User: The target is the bacterial ribonuclease VapC.

Target sequence: MAAQRRSGFGGQVSSYVPDTNVWLALTVAVHGKHLACRDWIQSIGDTDSIAFCRATRQSLLRLLTTAAVLKPYDLPPLSNEQAWATYDLFTSDSRISLAEEPAEIDQDWRIRSSRPDPSPKLWMDSYLAAFAKATAATFVTTDQAFRQWADLEVAIID

Starting minibinder: LKLKKKRLRNIAMFPEENGLFMLAVLLAIIYRGGKKGLEEKKKKVEEAIEKTREEVKDNEEALKQLEEIIEDYKELVEEIESQ

Predicted starting complex, target first:
Amino acid sequence: MAAQRRSGFGGQVSSYVPDTNVWLALTVAVHGKHLACRDWIQSIGDTDSIAFCRATRQSLLRLLTTAAVLKPYDLPPLSNEQAWATYDLFTSDSRISLAEEPAEIDQDWRIRSSRPDPSPKLWMDSYLAAFAKATAATFVTTDQAFRQWADLEVAIID
Amino acid sequence: LKLKKKRLRNIAMFPEENGLFMLAVLLAIIYRGGKKGLEEKKKKVEEAIEKTREEVKDNEEALKQLEEIIEDYKELVEEIESQ
């Protein structure tokens, strides 16, 4: 590899950061976006990387163990052991791993999140935007709101 | 233990039915834990297999996933018990 990767994509190596809803949709077969997320992850090359971060891993583990979240899908909440096993199954894919938090993400996160009005949902959304930007990754989501980040590569799964 | 994770991963990421997802999760727990609590876990898996068989009997792709899980389960248990 040259000192700067060719095109910044390292000879067609791409990096992806899915949000929690994409991980949930992959997990739950009857999720309305399951098939779309499955088609997306099957389209990803064997040498590409797909990252959990600590925020999305924690969020997925919490969602899977929350009865109200799983009730619409006719599933009981998973035990904490079962949620961890679900994560282990994901990371058994050689493309999927836990990415460490990039250095100096806080300034970008503050810039993206410091709005004049209350916006509780924005905390996670802006963190993941800052994470994806700092890692030069495509942010993968089912949420059109991420198009607001003009400086971010976003893949909307619909 | 043998590397059977490719099939379990594929089923866990692309399950045709909820029962298949839950079976993949149960097998991953056995894979991680080995002999610890194996007899109790075998009973849970075998009960879940029979329940899932009835639920997926009319879905050809789901039946294929179930056959793959059953094969992986038998191999996993045999390997653990031989140690």
């Amino acid at each position: 590899m040259a000192a700067q990767r060719r095109s910044g994509f390292g000879g067609q190596v791409s990096s992806y950061v899915p949000d929690t809803n994409v991980w949930l949709a992959l997990t739950v077969a009857v999720h309305g976006k399951h098939l779309a997320c499955r088609d997306w992850i099957q389209s990803i090359g064997d040498t590409d990387s797909i990252a959990f971060c600590r925020a999305t891993r924690q969020s997925l583990l919490r969602l899977l163990t929350t009865a109200a979240v799983l009730k619409p899908y006719d599933l009981p909440p998973l035990s904490n052991e079962q949620a961890w096993a679900t994560y282990d199954l994901f990371t058994s894919d050689s493309r999927i791993s836990l990415a460490e938090e990039p250095a100096e993400i806080d300034q970008d996160w503050r810039i993206r999140s410091s709005r004049p009005d209350p916006s509780p949902k924005l905390w996670m959304d802006s963190y993941l935007a800052a994470f994806a930007k700092a890692t030069a990754a495509t942010f993968v989501t089912t949420d059109q709101a991420f198009r607001q980040w003009a400086d971010l590569e976003v893949a909307i799964i619909d | 233990l043998k590397l059977k994770k490719k099939r379990l991963r594929n089923i866990a990421m692309f399950p045709e039915e909820n029962g298949l997802f839950m079976l993949a999760v149960l097998l991953a727990i056995i894979y991680r834990g080995g002999k610890k609590g194996l007899e109790e876990k075998k009973k849970k898996v075998e009960e879940a297999i029979e329940k899932t068989r009835e639920e997926v009997k009319d879905n050809e792709e789901a039946l294929k996933q179930l056959e793959e899980i059953i094969e992986d389960y038998k191999e996993l248990v045999e390997e653990i018990e031989s140690q």

Reply: Every structure and binding outcome here is predicted from modeled complexes, not measured.

User: In the binder, loop residue Arg9 rests against target Asp93, and Phe21, on the first helix, against target Thr27, Leu78 and Thr86. What do Arg9Lys and Phe21Ala do?

Reply: They are predicted to weaken binding, and the model finds no reliable placement for the binder. Lysine keeps the charge while alanine removes a whole ring, so lost packing is plausible, but the edits cannot be separated.

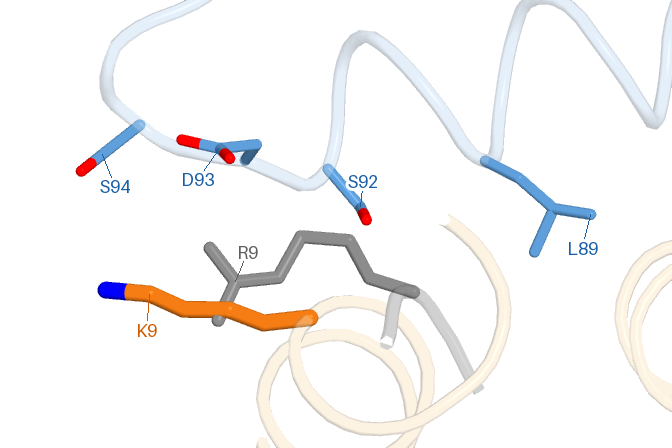
Arg9Lys near target Leu89, Ser92 and Asp93, with the old side chain gray, the new one orange and target residues blue. Throughout, dashed lines are the polar contacts of just the one model drawn; the text counts only contacts that most of the models share.

User: What about Met13Trp with Pro15Trp? In the binder's loop, Met13 contacts target Phe90, and Pro15 grazes target Ala29 and His34.

Reply: Predicted binding is essentially unchanged. Trp13 only brushes target Arg38, and Trp15 skims Thr27, Ala29 and His34. The extra bulk apparently finds nowhere to settle.

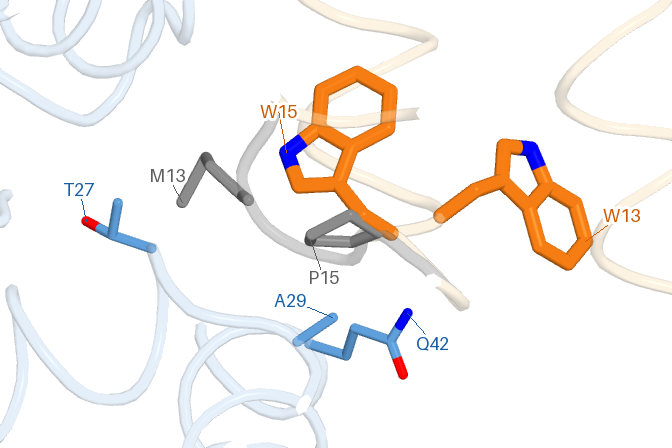
Met13Trp and Pro15Trp with target Thr27, Ala29 and Gln42.

User: Binder Asn10, in the loop, and Val45, on the second helix, have no lasting target contacts. How do Asn10Phe and Val45Ala fare?

Reply: This variant comes out far ahead in the prediction and becomes the baseline. The binder shifts, and Phe10 lies against target Leu26, Thr27, Leu89 and Phe90, while Ala45 stays off the interface. Covering that largely hydrophobic patch with a ring is a plausible explanation, though neither edit is tested alone.

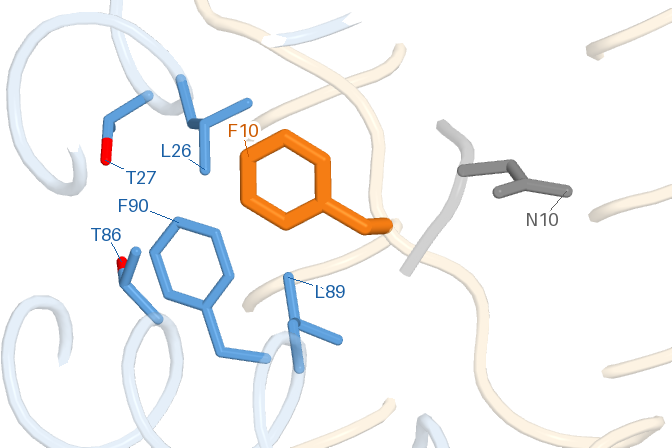
Asn10Phe with target Leu26, Thr27, Thr86, Leu89 and Phe90.

User: In this baseline's loop, Leu8 grazes target Leu89 and Ser92, and Ala12 sits against target Ala29. What happens with Leu8Asn and Ala12Leu?

Reply: Predicted binding is sharply reduced. Asn8 hydrogen-bonds to target Asp46, and Leu12 just reaches Leu89. The binder moves, taking its Phe10 off target Leu26, Thr27 and Phe90. The new polar contact seems a poor trade for that packing.

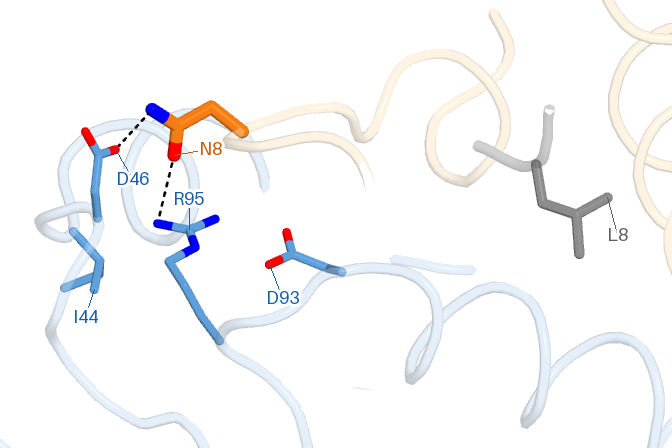
Leu8Asn with target Ile44, Asp46, Asp93 and Arg95.

User: Binder Arg9 now only brushes target Leu89. What does Arg9Gln do alone?

Reply: The variant is less likely to bind, by the model. Gln9 makes no lasting contact, and binder Phe10 and Ala28 both lose target Leu89. Arginine may help position the loop, although its own slight contact does not explain the drop.

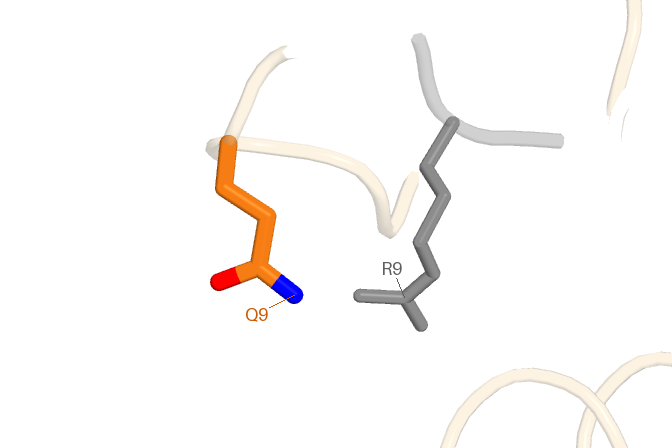
Arg9Gln, with no target residue near enough to show.

User: And Pro15Thr? In the baseline, binder Pro15 nestles against target Val30, Asp74 and Leu75.

Reply: It falls far behind in the prediction. The binder shifts, Thr15 forms a backbone hydrogen bond with target His34, and binder Phe10 leaves target Leu26, Thr27 and Leu89. Proline's rigid ring probably holds the loop in a shape that suits the baseline's pose.

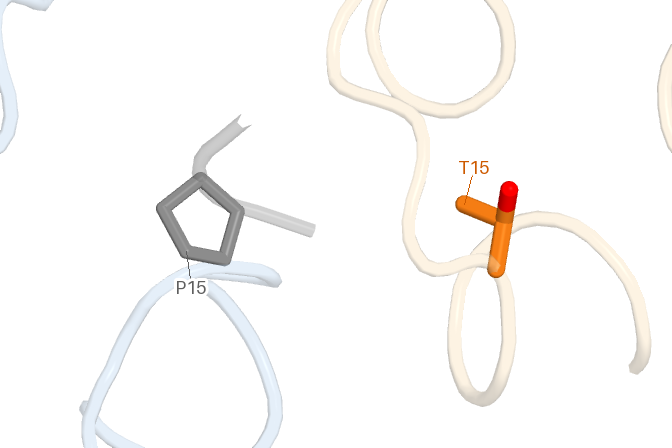
Pro15Thr, with no target residue within drawing range.

User: Binder Leu3 is a loop residue with no regular target contact, and Phe21 leans on target Leu78. What about Leu3Met with Phe21Gln?

Reply: The pair is predicted to weaken binding greatly, and no dependable pose emerges. Polar glutamine would be a poor partner for a leucine, but a contribution from Met3 cannot be excluded.

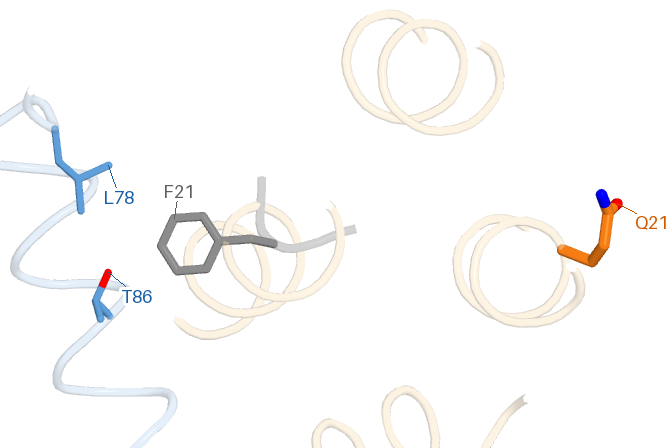
Phe21Gln with target Leu78 and Thr86.

User: How does Arg9Ser fare, replacing the binder arginine that grazes target Leu89?

Reply: Predicted binding is reduced. Ser9 has no stable contact. Binder Arg7 gains a salt bridge to target Asp46 and hydrogen bonds to the backbone of Gln42 and Ile44, but binder Phe10 loses target Thr27, Leu89 and Phe90. As with glutamine, the cost may come from unsettling the neighboring ring.

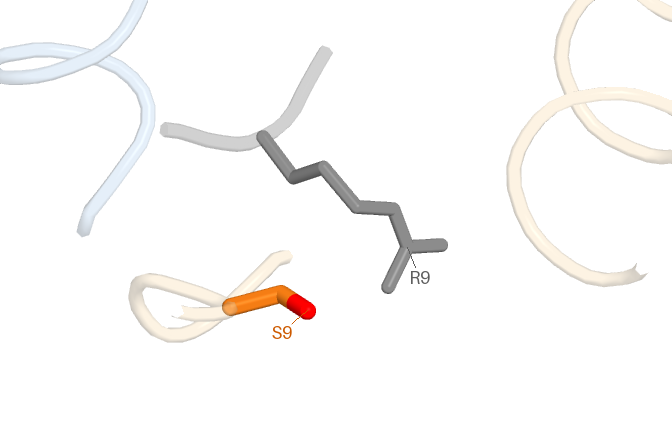
Arg9Ser, with no target residue close enough to appear.

User: Binder Met13 now forms backbone-to-backbone hydrogen bonds with target Thr27 and Ala29, and packs against Thr27, Val28, Leu75 and Leu78. Binder Phe21 also touches that Leu78. What follows from Met13His and Phe21Tyr?

Reply: The variant is much less likely to bind, by the model, which cannot place it with confidence. Histidine is more polar and less flexible than methionine and may fit this greasy site badly, though this variant cannot assign blame.

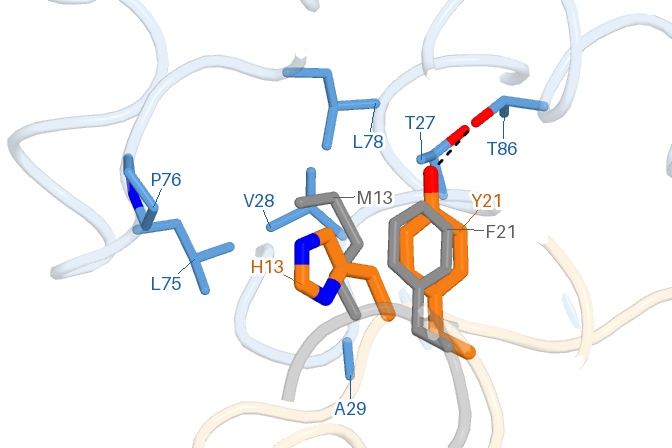
Met13His and Phe21Tyr with target Thr27, Val28, Ala29, Leu75, Leu78 and Thr86.

User: What about Pro15Ile with Ile29Leu? Binder Pro15 meets target Val30, Asp74 and Leu75, and Ile29, on the first helix, meets target Glu81 and Ala85.

Reply: Predicted binding drops steeply, with no trustworthy pose. Both replacements are hydrophobic, so shape is the likelier problem. Losing proline fits the threonine result, but Leu29 may also matter.

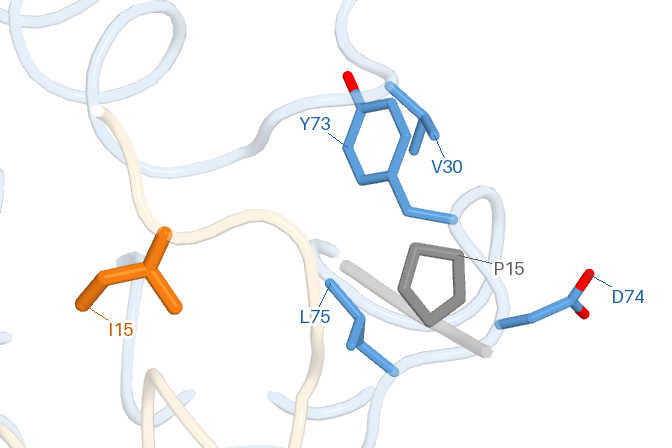
Pro15Ile with target Val30, Tyr73, Asp74 and Leu75.

User: Binder Phe14, in the loop, rests on target Ala29. What does Phe14Asn do?

Reply: Predicted binding is improved, and this variant becomes the baseline. Asn14 still touches target Ala29, while binder Asn18 gains target Leu75 and binder Met22 gains target Gln82. The ring seems unnecessary, and a smaller polar residue may let the adjoining helix settle more closely.

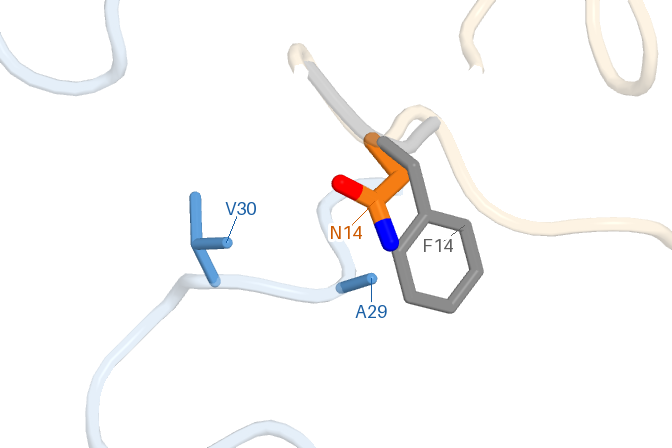
Phe14Asn with target Ala29 and Val30.

User: Binder Phe21 now contacts target Leu78 and Thr86. What about Phe21Tyr by itself?

Reply: It comes out about level in the prediction, so the baseline stays. Tyr21 keeps target Leu78 and hydrogen-bonds to Thr86, but the contacts just gained by binder Asn18 and Met22 disappear, perhaps canceling any benefit. This tolerance points toward Met13His as the trouble in the earlier pair, although the baseline has since changed.

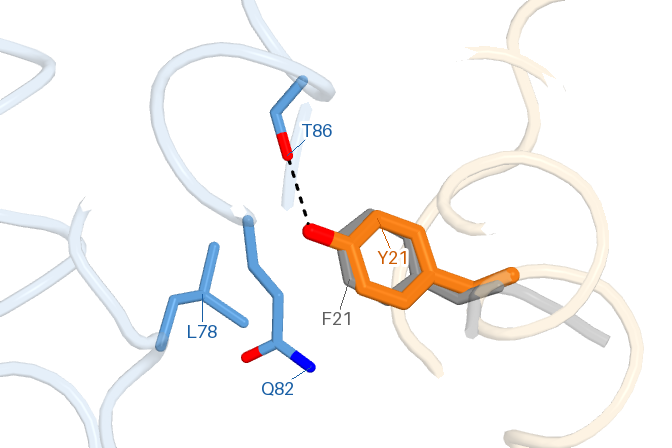
Phe21Tyr with target Leu78, Gln82 and Thr86.

User: On the binder's first helix, Ala24 lightly touches target Leu89, and Gly33 has no persistent contact. How do Ala24Glu and Gly33Asn fare?

Reply: They are predicted to weaken binding severely, leaving the binder's position uncertain. Glutamate would put bulk and charge beside a leucine, while asparagine could disturb the backbone where glycine sits. Either could be responsible.

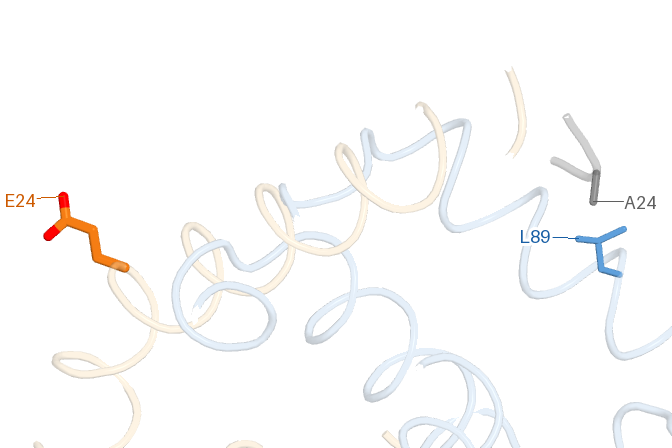
Ala24Glu with target Leu89.

User: What about Phe21Met with Val25Ile? Binder Phe21 lies against target Leu78 and Thr86, and Val25, a helical turn along, against target Gln82 and Ala85.

Reply: The variant comes out far behind in the prediction. Met21 only grazes target Leu78, while Ile25 reaches it and keeps Gln82 and Ala85. Binder Asn18 and Met22 lose their contacts with target Leu75 and Gln82. Methionine may cover less than a flat ring, or the larger isoleucine may displace the helix.

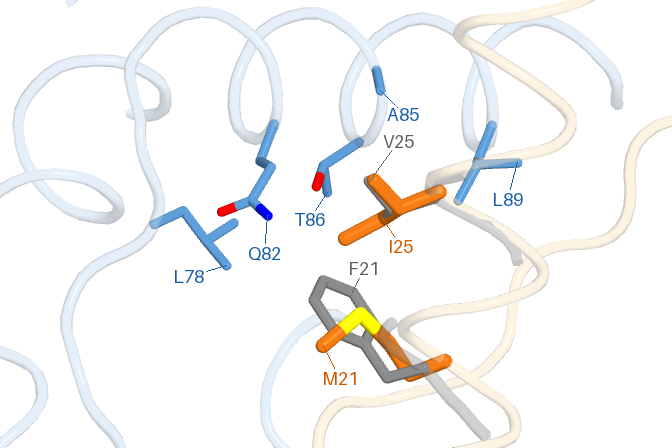
Phe21Met and Val25Ile with target Leu78, Gln82, Ala85, Thr86 and Leu89.

User: Binder loop residues Glu17 and Lys36 make no consistent target contact. What do Glu17Gly and Lys36Glu do?

Reply: Predicted binding stays about the same, and neither edit is kept. Both positions remain off the interface, which may explain the tolerance, although binder Asn18, Phe21 and Met22 lose target Leu75, Thr86 and Gln82, respectively.

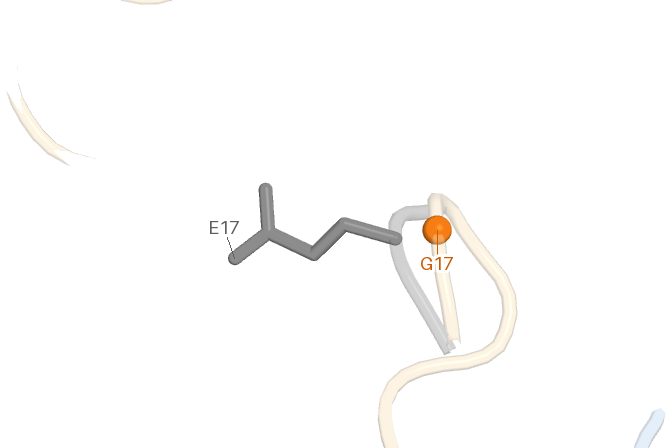
Glu17Gly, with no target residue nearby to draw.

User: Which design is best overall, and what does this target want?

Reply: The best carries Asn10Phe, Phe14Asn and Val45Ala. It comes out far ahead of the start in the prediction, with a confidently modeled interface.

Final sequence: LKLKKKRLRFIAMNPEENGLFMLAVLLAIIYRGGKKGLEEKKKKAEEAIEKTREEVKDNEEALKQLEEIIEDYKELVEEIESQ

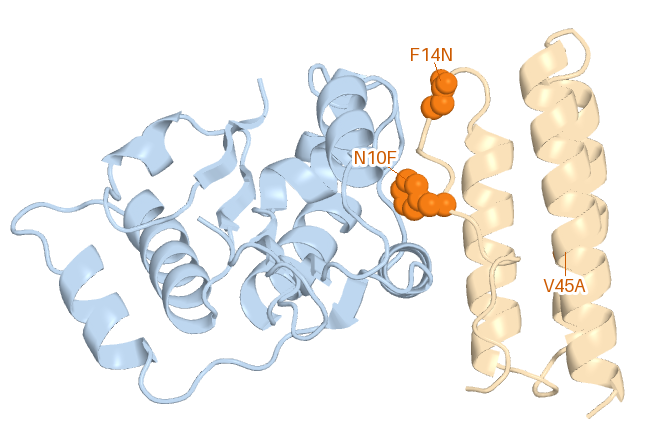
The whole final complex, with the target pale blue, the binder pale orange and side chains that differ from the start as orange spheres.

The predictions favor a binder that grips with both a loop and a helix. In the loop, they favor Phe10 on target Leu26, Thr27, Leu89 and Phe90, with arginine beside it at position 9. Binder Met13 supplies backbone hydrogen bonds and a flexible hydrophobic side chain reaching target Val28, Leu75 and Leu78. Asparagine is preferred to phenylalanine at binder position 14, followed by a rigid Pro15.

On the binder's helix, they favor an aromatic ring at position 21, phenylalanine or tyrosine, against target Leu78 and Thr86. Binder Val25, Ala28 and Ile29 provide compact hydrophobic packing around target Ala85, and binder Arg32 forms a salt bridge with target Asp88, though none of these four is varied alone.

The predictions argue against shortening binder Arg9, replacing Pro15 in this pose, or gaining polar contacts at the expense of Phe10's packing. With less certainty, since the edits come in pairs, they also discourage histidine at binder position 13, a nonaromatic residue at 21, and bulk or charge at 12 and 24.